Mutating an antibody Fv against an ABM domain-containing protein

The target, an ABM domain-containing protein: MAYLRTTVARWDMDLFSPEAEEIFRRIGTEGVQVFRRQPGFVRYRLMRADASTTVAVAEWESEALGLAGAQNFRAWLGESGIMDHLTLETRAGDLVAAS

The starting Fv, numbered sequentially along each chain: VH: QVQLRESGPGLVKPSQTLSLTCTVSGDSITNSSYRWNWIRQRPGRGLEWIGYIRSNGRTAYNPSLRSRIAISLETAKNQLSLRLSSVSAADTAIYYCARMTSVVGPGIYSQTLGFWGQGTLVTVSS VL: DIQMTQSPSSLSASVGDRVTITCRASHNDLFNVNWYQQKPGKAPKLLIYANSKLQSGVPSRFSGSGSRTDFTLTISSLQPEDFAAYYCQQGWNRPLTFGQGTRLEIK

All structures and binding outcomes here were predicted computationally, and none was measured.

Step 1 put VH Arg35Lys + VL Asn93Trp on the binder, and predicted affinity fell far below that of the starting design, our initial reference. VH Arg35 had formed a salt bridge with target Asp84, and VL Asn93 a hydrogen bond to the backbone of target Leu88. The variant could not be placed reliably, so I can only infer that lysine reached less well, that tryptophan was a poor substitute for the small amide, or both.

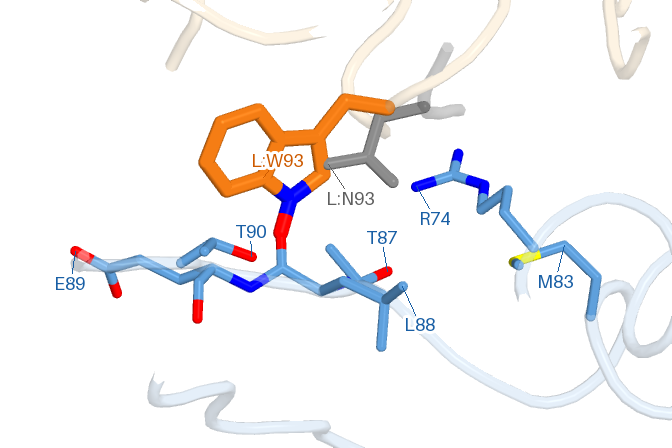
VL Asn93Trp near target Thr87, Leu88 and Glu89, with the old side chain gray, the new one orange and target residues blue. These views use one predicted model apiece and draw its polar contacts as dashes; only those that persist from model to model count as bonds in the text.

When VH Arg58Ser + VH Gly107Ser + VL Leu30Asp was introduced in step 2, predicted binding weakened. VH Arg58 had paired with target Glu19 and hydrogen-bonded to His85, whereas VH Gly107 only grazed the target. VL Leu30 had rested on target Leu67 and Gln71, a partly greasy spot that may not suit a carboxylate. Without a dependable model of the complex, the cause stayed open.

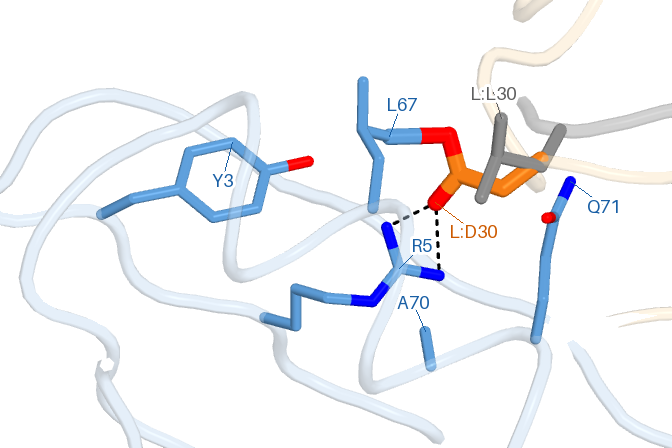
VL Leu30Asp beside target Leu67, Ala70 and Gln71.

Following VH Gly107Arg + VH Tyr109Asp + VL Leu30Met in step 3, the complex showed impaired predicted binding. VH Arg107 lay against target Gln71, and VL Met30 kept the leucine's partners. VH Tyr109 had covered target Arg74, Ala75 and Gly78, but aspartate offered only a salt bridge to that arginine. Charge may have been poor payment for a ring lying on a helix, though VH Arg58 also lost its bridge to target Glu19.

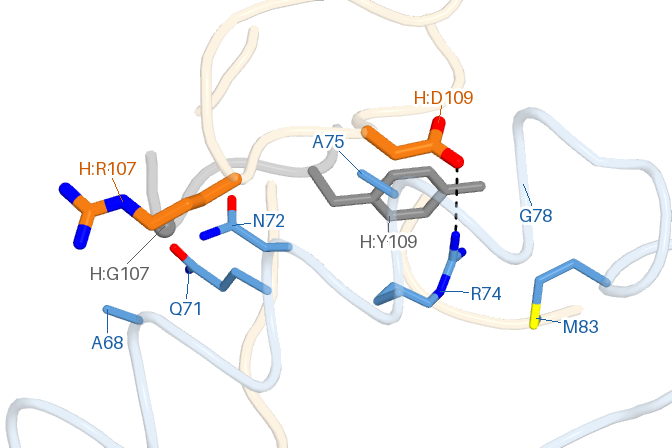
VH Gly107Arg + VH Tyr109Asp with target Gln71, Arg74, Ala75 and Gly78.

Step 4 tried VL Asp29Asn + VL Arg94Lys, and computed affinity decreased relative to the reference. VL Asp29 had formed a salt bridge with target Arg5, while VL Arg94 hydrogen-bonded to the backbone of target Met83, Asp84 and Leu86. The new contacts were uncertain, but asparagine lacks the charge, and lysine lacks the broad guanidinium that can span neighbouring carbonyls.

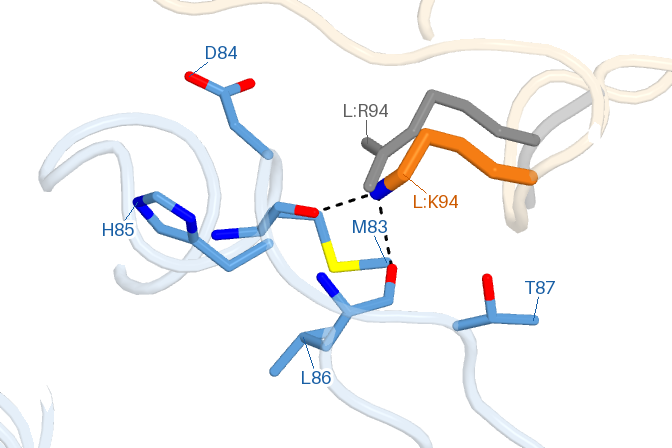
VL Arg94Lys and the target stretch from Met83 to Thr87.

When VH Arg54Phe + VL Trp92Phe went into the reference in step 5, predicted binding improved greatly, and both mutations were carried forward. VH Phe54 still leaned on target Asp84, although the arginine's salt bridge was gone. VL Trp92 had engaged target Arg74; phenylalanine lost a backbone hydrogen bond there but nestled against target Met83 and Leu88 as well as Arg74. Nearby, VL Asp29 gained a backbone hydrogen bond to target Arg74. I suspect the smaller ring fitted this largely hydrophobic patch better, but the mutations were not tested apart.

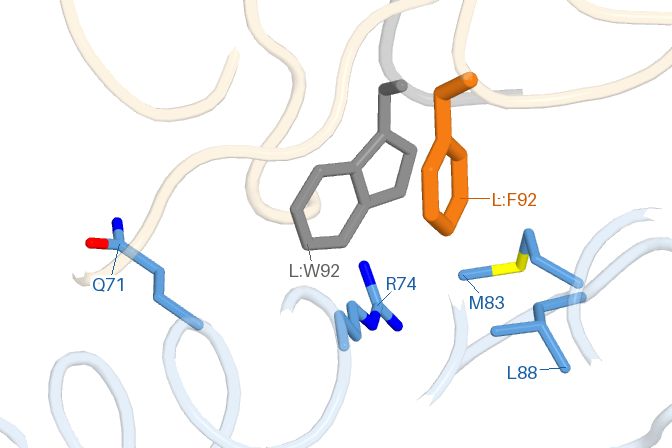
VL Trp92Phe among target Arg74, Met83 and Leu88.

After VL Asp29Thr + VL Asn93Lys in step 6, modelled binding was badly impaired. In the new reference, VL Asp29 paired with target Arg5 and Arg74, and VL Asn93 sat against target Thr87 while bonding to the Leu88 backbone. No trustworthy arrangement emerged for the variant. Removing an acid and adding a base near those arginines would plausibly be unfavorable.

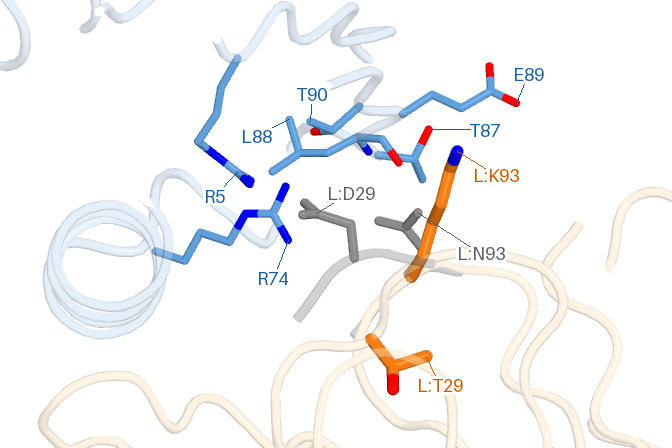
VL Asp29Thr + VL Asn93Lys laid onto the earlier design's pose, with target Arg5, Arg74, Thr87 and Leu88.

Step 7 made VH Val104Ile + VL Leu30Gly; predicted affinity increased, and this became the reference. VH Ile104 covered the same helical surface as valine, target Ala75, Gly78 and Glu79, perhaps filling it more fully. VL Gly30 gave up the leucine's packing against target Leu67, Ala70 and Gln71 and made a backbone hydrogen bond to that glutamine instead. Losing the side chain may have let CDR-L1 settle closer, though either mutation could account for the gain.

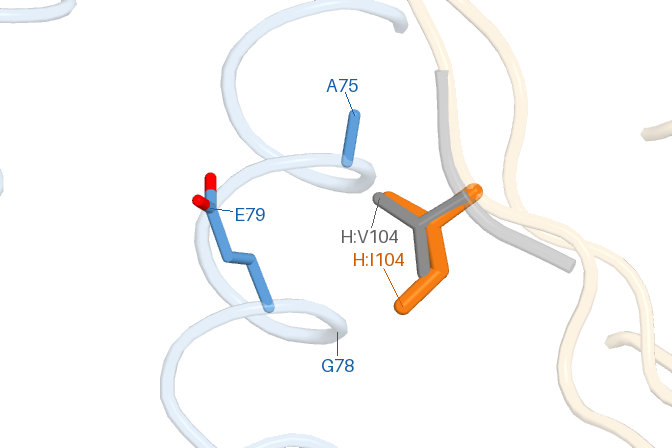
VH Val104Ile facing target Ala75, Gly78 and Glu79.

When VH Ile108Thr + VL Arg94Lys was introduced in step 8, predicted binding weakened sharply. VH residue 108 only brushed the target in either form. VL Lys94 kept hydrogen bonds to the backbone of target Asp84 and Leu86, but lost the bond to Met83 and the packing against Asp84. CDR-L1 also loosened: VL His27 lost its hydrogen bond to target Glu89, and VL Asn28 its bonds to the backbone of target Leu88 and Thr90. Positive charge alone seemed not to replace the arginine.

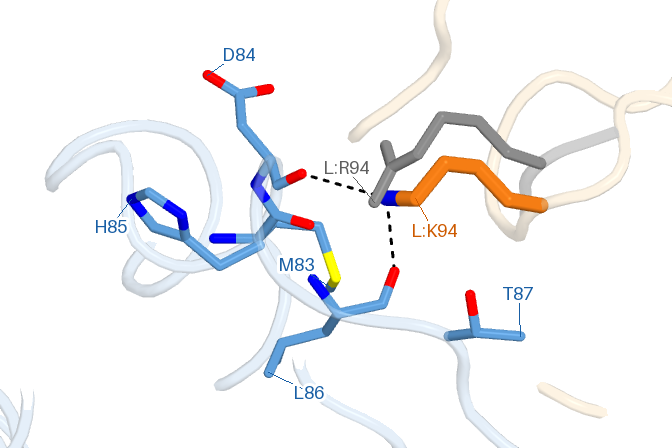
VL Arg94Lys beside target Met83, Asp84 and Leu86.

Following VH Ile29Val + VH Met100Leu + VL Phe31Ile in step 9, the complex showed improved predicted binding, and all three entered the reference. Neither VH position made a lasting contact with the target, and VL residue 31 merely skimmed target Arg74 before and after. VL Asp29 even lost its salt bridge to that arginine. The contacts did not explain this gain.

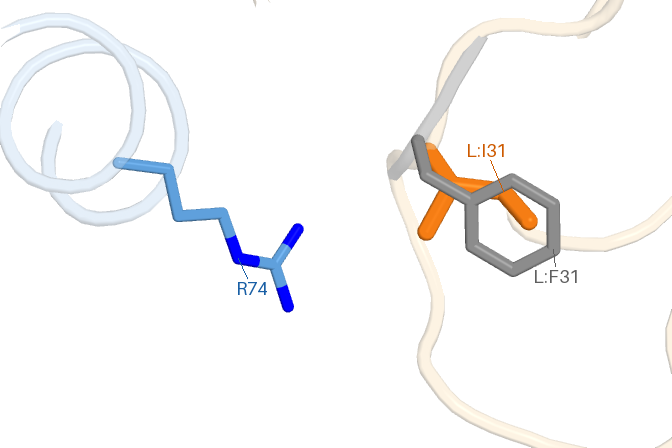
VL Phe31Ile near target Arg74.

Step 10 placed VH Arg35Phe + VL Phe92Ile on the binder, and computed affinity dropped steeply, with no well-defined complex to inspect. Phenylalanine could not replace the salt bridge from VH Arg35 to target Asp84. A beta-branched isoleucine might also have fitted poorly where VL Phe92 met target Arg74, Met83 and Leu88.

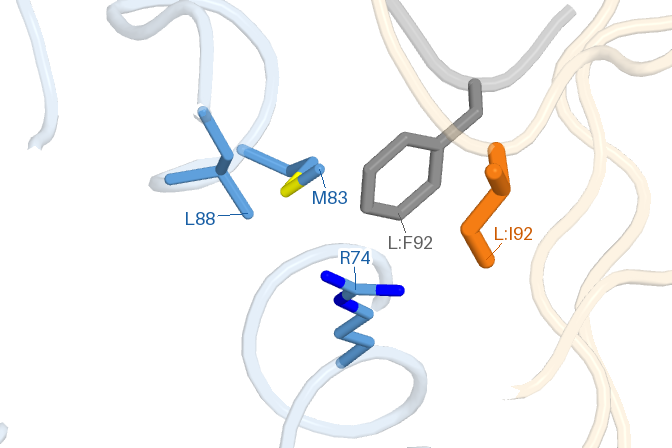
VL Phe92Ile with target Arg74, Met83 and Leu88.

When VH Phe54Arg + VL Phe92Leu was introduced in step 11, predicted binding was essentially unchanged, and the reference stood. VH Arg54 recovered its salt bridge to target Asp84, while VL Leu92 stayed against target Arg74 but lost Met83 and Leu88. A gain and a loss may have cancelled, or both positions may simply have tolerated these alternatives.

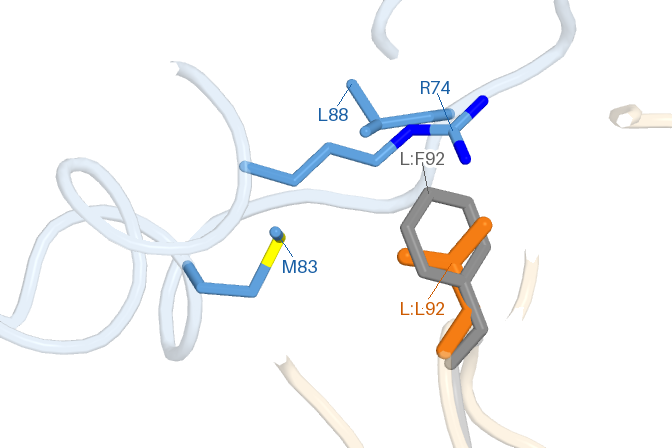
VL Phe92Leu alongside target Arg74, Met83 and Leu88.

After VH Arg58Lys + VL His27Lys + VL Arg94Glu in step 12, modelled binding was severely impaired. In the reference, VH Arg58 now paired with target Asp12, and VL His27 hydrogen-bonded to target Glu89. The variant's placement was uncertain, but my main suspect was VL Glu94, whose carboxylate could not donate hydrogen bonds to the target backbone and would bring like charge near target Asp84.

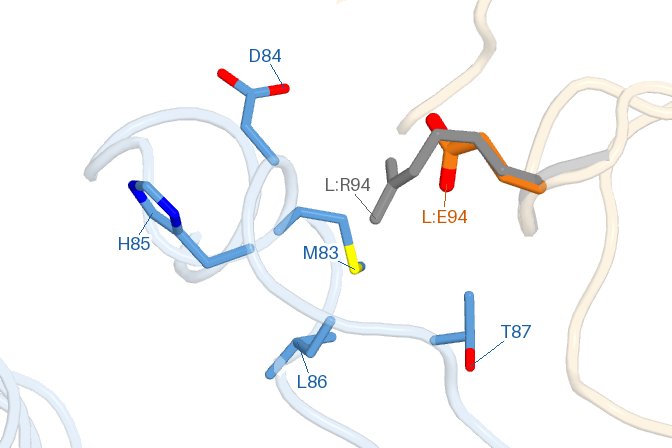
VL Arg94Glu laid onto the earlier design's pose, with target Met83 to Thr87.

Step 13 combined VH Arg58Lys + VL Asp29Asn + VL Arg94Trp, and predicted affinity fell far below the reference. Again the new contacts could not be read. VL Asn29 lacked the charge that had paired with target Arg5, and an indole at VL 94 could hardly reproduce arginine's spread of hydrogen bonds. The share due to VH Lys58 was unknown.

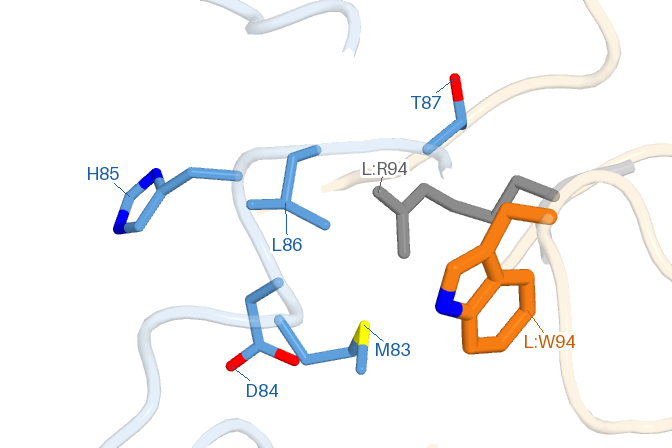
VL Arg94Trp near target Met83, Asp84 and Leu86.

When VL Gly30Ala + VL Arg94Pro went into the reference in step 14, predicted binding was greatly weakened. VL Ala30 touched target Gln71 but lost glycine's backbone hydrogen bond. VL Pro94, having no donor, abandoned the target backbone bonds and kept only a glancing contact with target Thr87. As in step 8, VL Asn28 let go of target Leu88 and Thr90, suggesting that the two VL loops depended on each other.

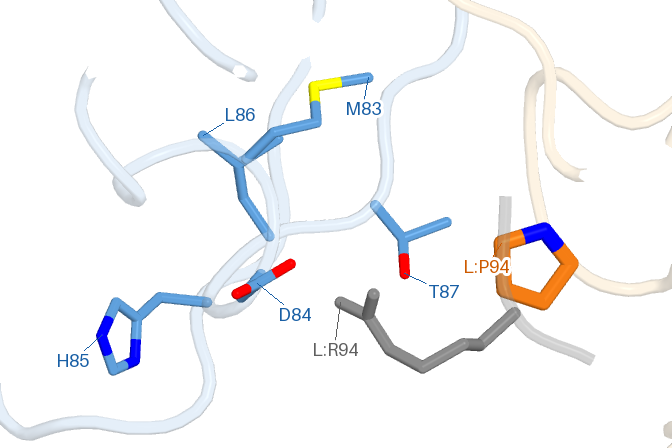
VL Arg94Pro with target Asp84, Leu86 and Thr87.

Following VH Gly105Tyr + VL Gly30Leu + VL Phe92Asp in step 15, the complex showed much poorer predicted binding. VH residue 105 remained at the fringe by target Ala75, and VL Leu30 lay against target Arg5, Ala70, Gln71 and Arg74. VL Asp92 made a backbone hydrogen bond to target Arg74 but lost the ring's packing, and VL Arg94 lost its hold on target Met83. A charge beside target Met83 and Leu88 was probably costly, though the returning leucine may have contributed.

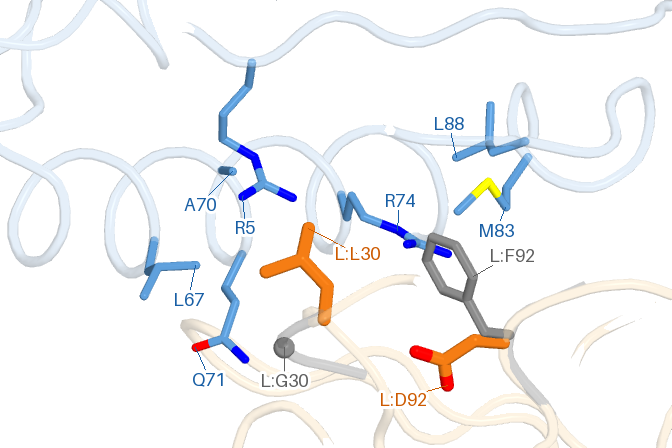
VL Gly30Leu + VL Phe92Asp with target Gln71, Arg74, Met83 and Leu88.

Step 16 put VH Gly105Arg + VH Gly107Arg + VH Ile108Val into CDR-H3; computed affinity roughly matched the reference, which was retained. VH residues 105 and 108 stayed peripheral. VH Arg107 kept the backbone hydrogen bond to target Asn72, lay along target Ala68 and Gln71, and hydrogen-bonded to the latter. Those additions were perhaps offset by the cost of ordering a long side chain, or by VL Arg94 no longer resting on target Asp84.

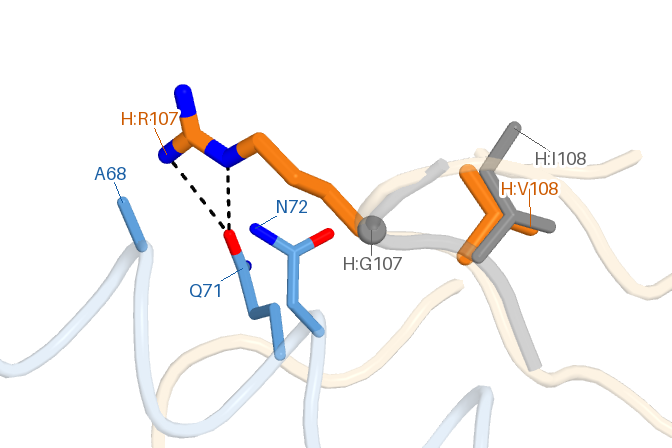
VH Gly107Arg + VH Ile108Val beside target Ala68, Gln71 and Asn72.

When VH Thr112Ile + VL Gly30Ala + VL Ile31Tyr was introduced in step 17, predicted binding weakened drastically. VH residue 112 had no stable target contact, and VL Tyr31 scarcely reached target Gln71. VL Ala30 met target Leu67 and Gln71, with its backbone bonding to target Arg74 instead of Gln71. Although VL Asp29 regained its salt bridge to target Arg74, VL Asn28 lost target Leu88 and Thr90. Both alanine variants shared that loss, hinting that even a methyl at VL 30 could displace the loop.

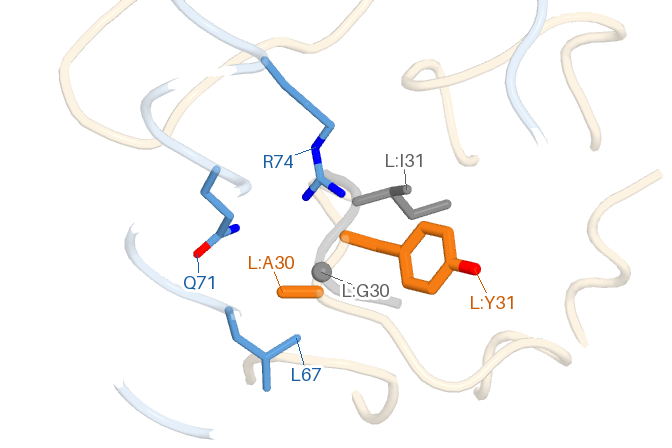
VL Gly30Ala + VL Ile31Tyr near target Leu67, Gln71 and Arg74.

The best design was the one from step 9, predicted to bind far better than the start, with a confidently modelled interface. It carried VH Ile29Val + VH Arg54Phe + VH Met100Leu + VH Val104Ile + VL Leu30Gly + VL Phe31Ile + VL Trp92Phe.

Its sequence: VH: QVQLRESGPGLVKPSQTLSLTCTVSGDSVTNSSYRWNWIRQRPGRGLEWIGYIFSNGRTAYNPSLRSRIAISLETAKNQLSLRLSSVSAADTAIYYCARLTSVIGPGIYSQTLGFWGQGTLVTVSS VL: DIQMTQSPSSLSASVGDRVTITCRASHNDGINVNWYQQKPGKAPKLLIYANSKLQSGVPSRFSGSGSRTDFTLTISSLQPEDFAAYYCQQGFNRPLTFGQGTRLEIK

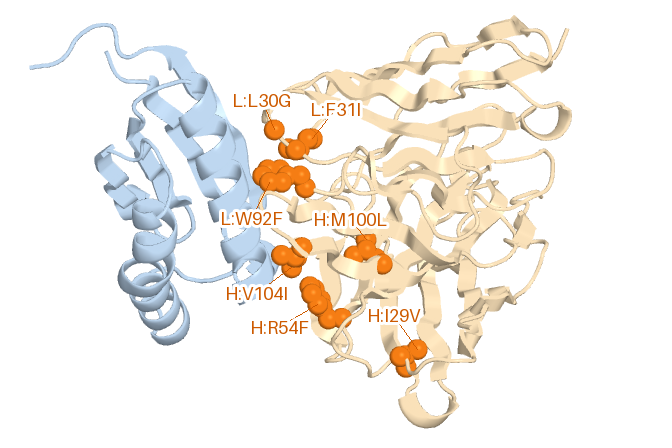
The whole final complex, with the target pale blue, the binder pale orange and side chains that differ from the start as orange spheres.

Since no mutation was tested alone, the target's preferences remained inferences. The predictions most consistently favored hydrogen bonds to the target backbone between Met83 and Thr90, supplied by arginine at VL 94 and asparagines at VL 93 and VL 28, with VL His27 engaging target Glu89. Around these they favored complementary charges: VH Arg35 for target Asp84, VH Arg58 for target Asp12 and VL Asp29 for target Arg5. Framework VL Arg68, never varied, paired with target Glu63.

For packing, the predictions favored a hydrophobic side chain smaller than tryptophan at VL 92, with phenylalanine reaching target Arg74, Met83 and Leu88, and VH Ile104 and VH Tyr109 lying on the helix around target Gly78. Glycine was preferred at VL 30, while VH 54 and VH 107 appeared more forgiving. They argued against replacing VL Arg94, even with lysine, against acids at VL 92 or VH 109, and against buying extra contacts in CDR-L1 at the expense of its hydrogen bonds to the target strand.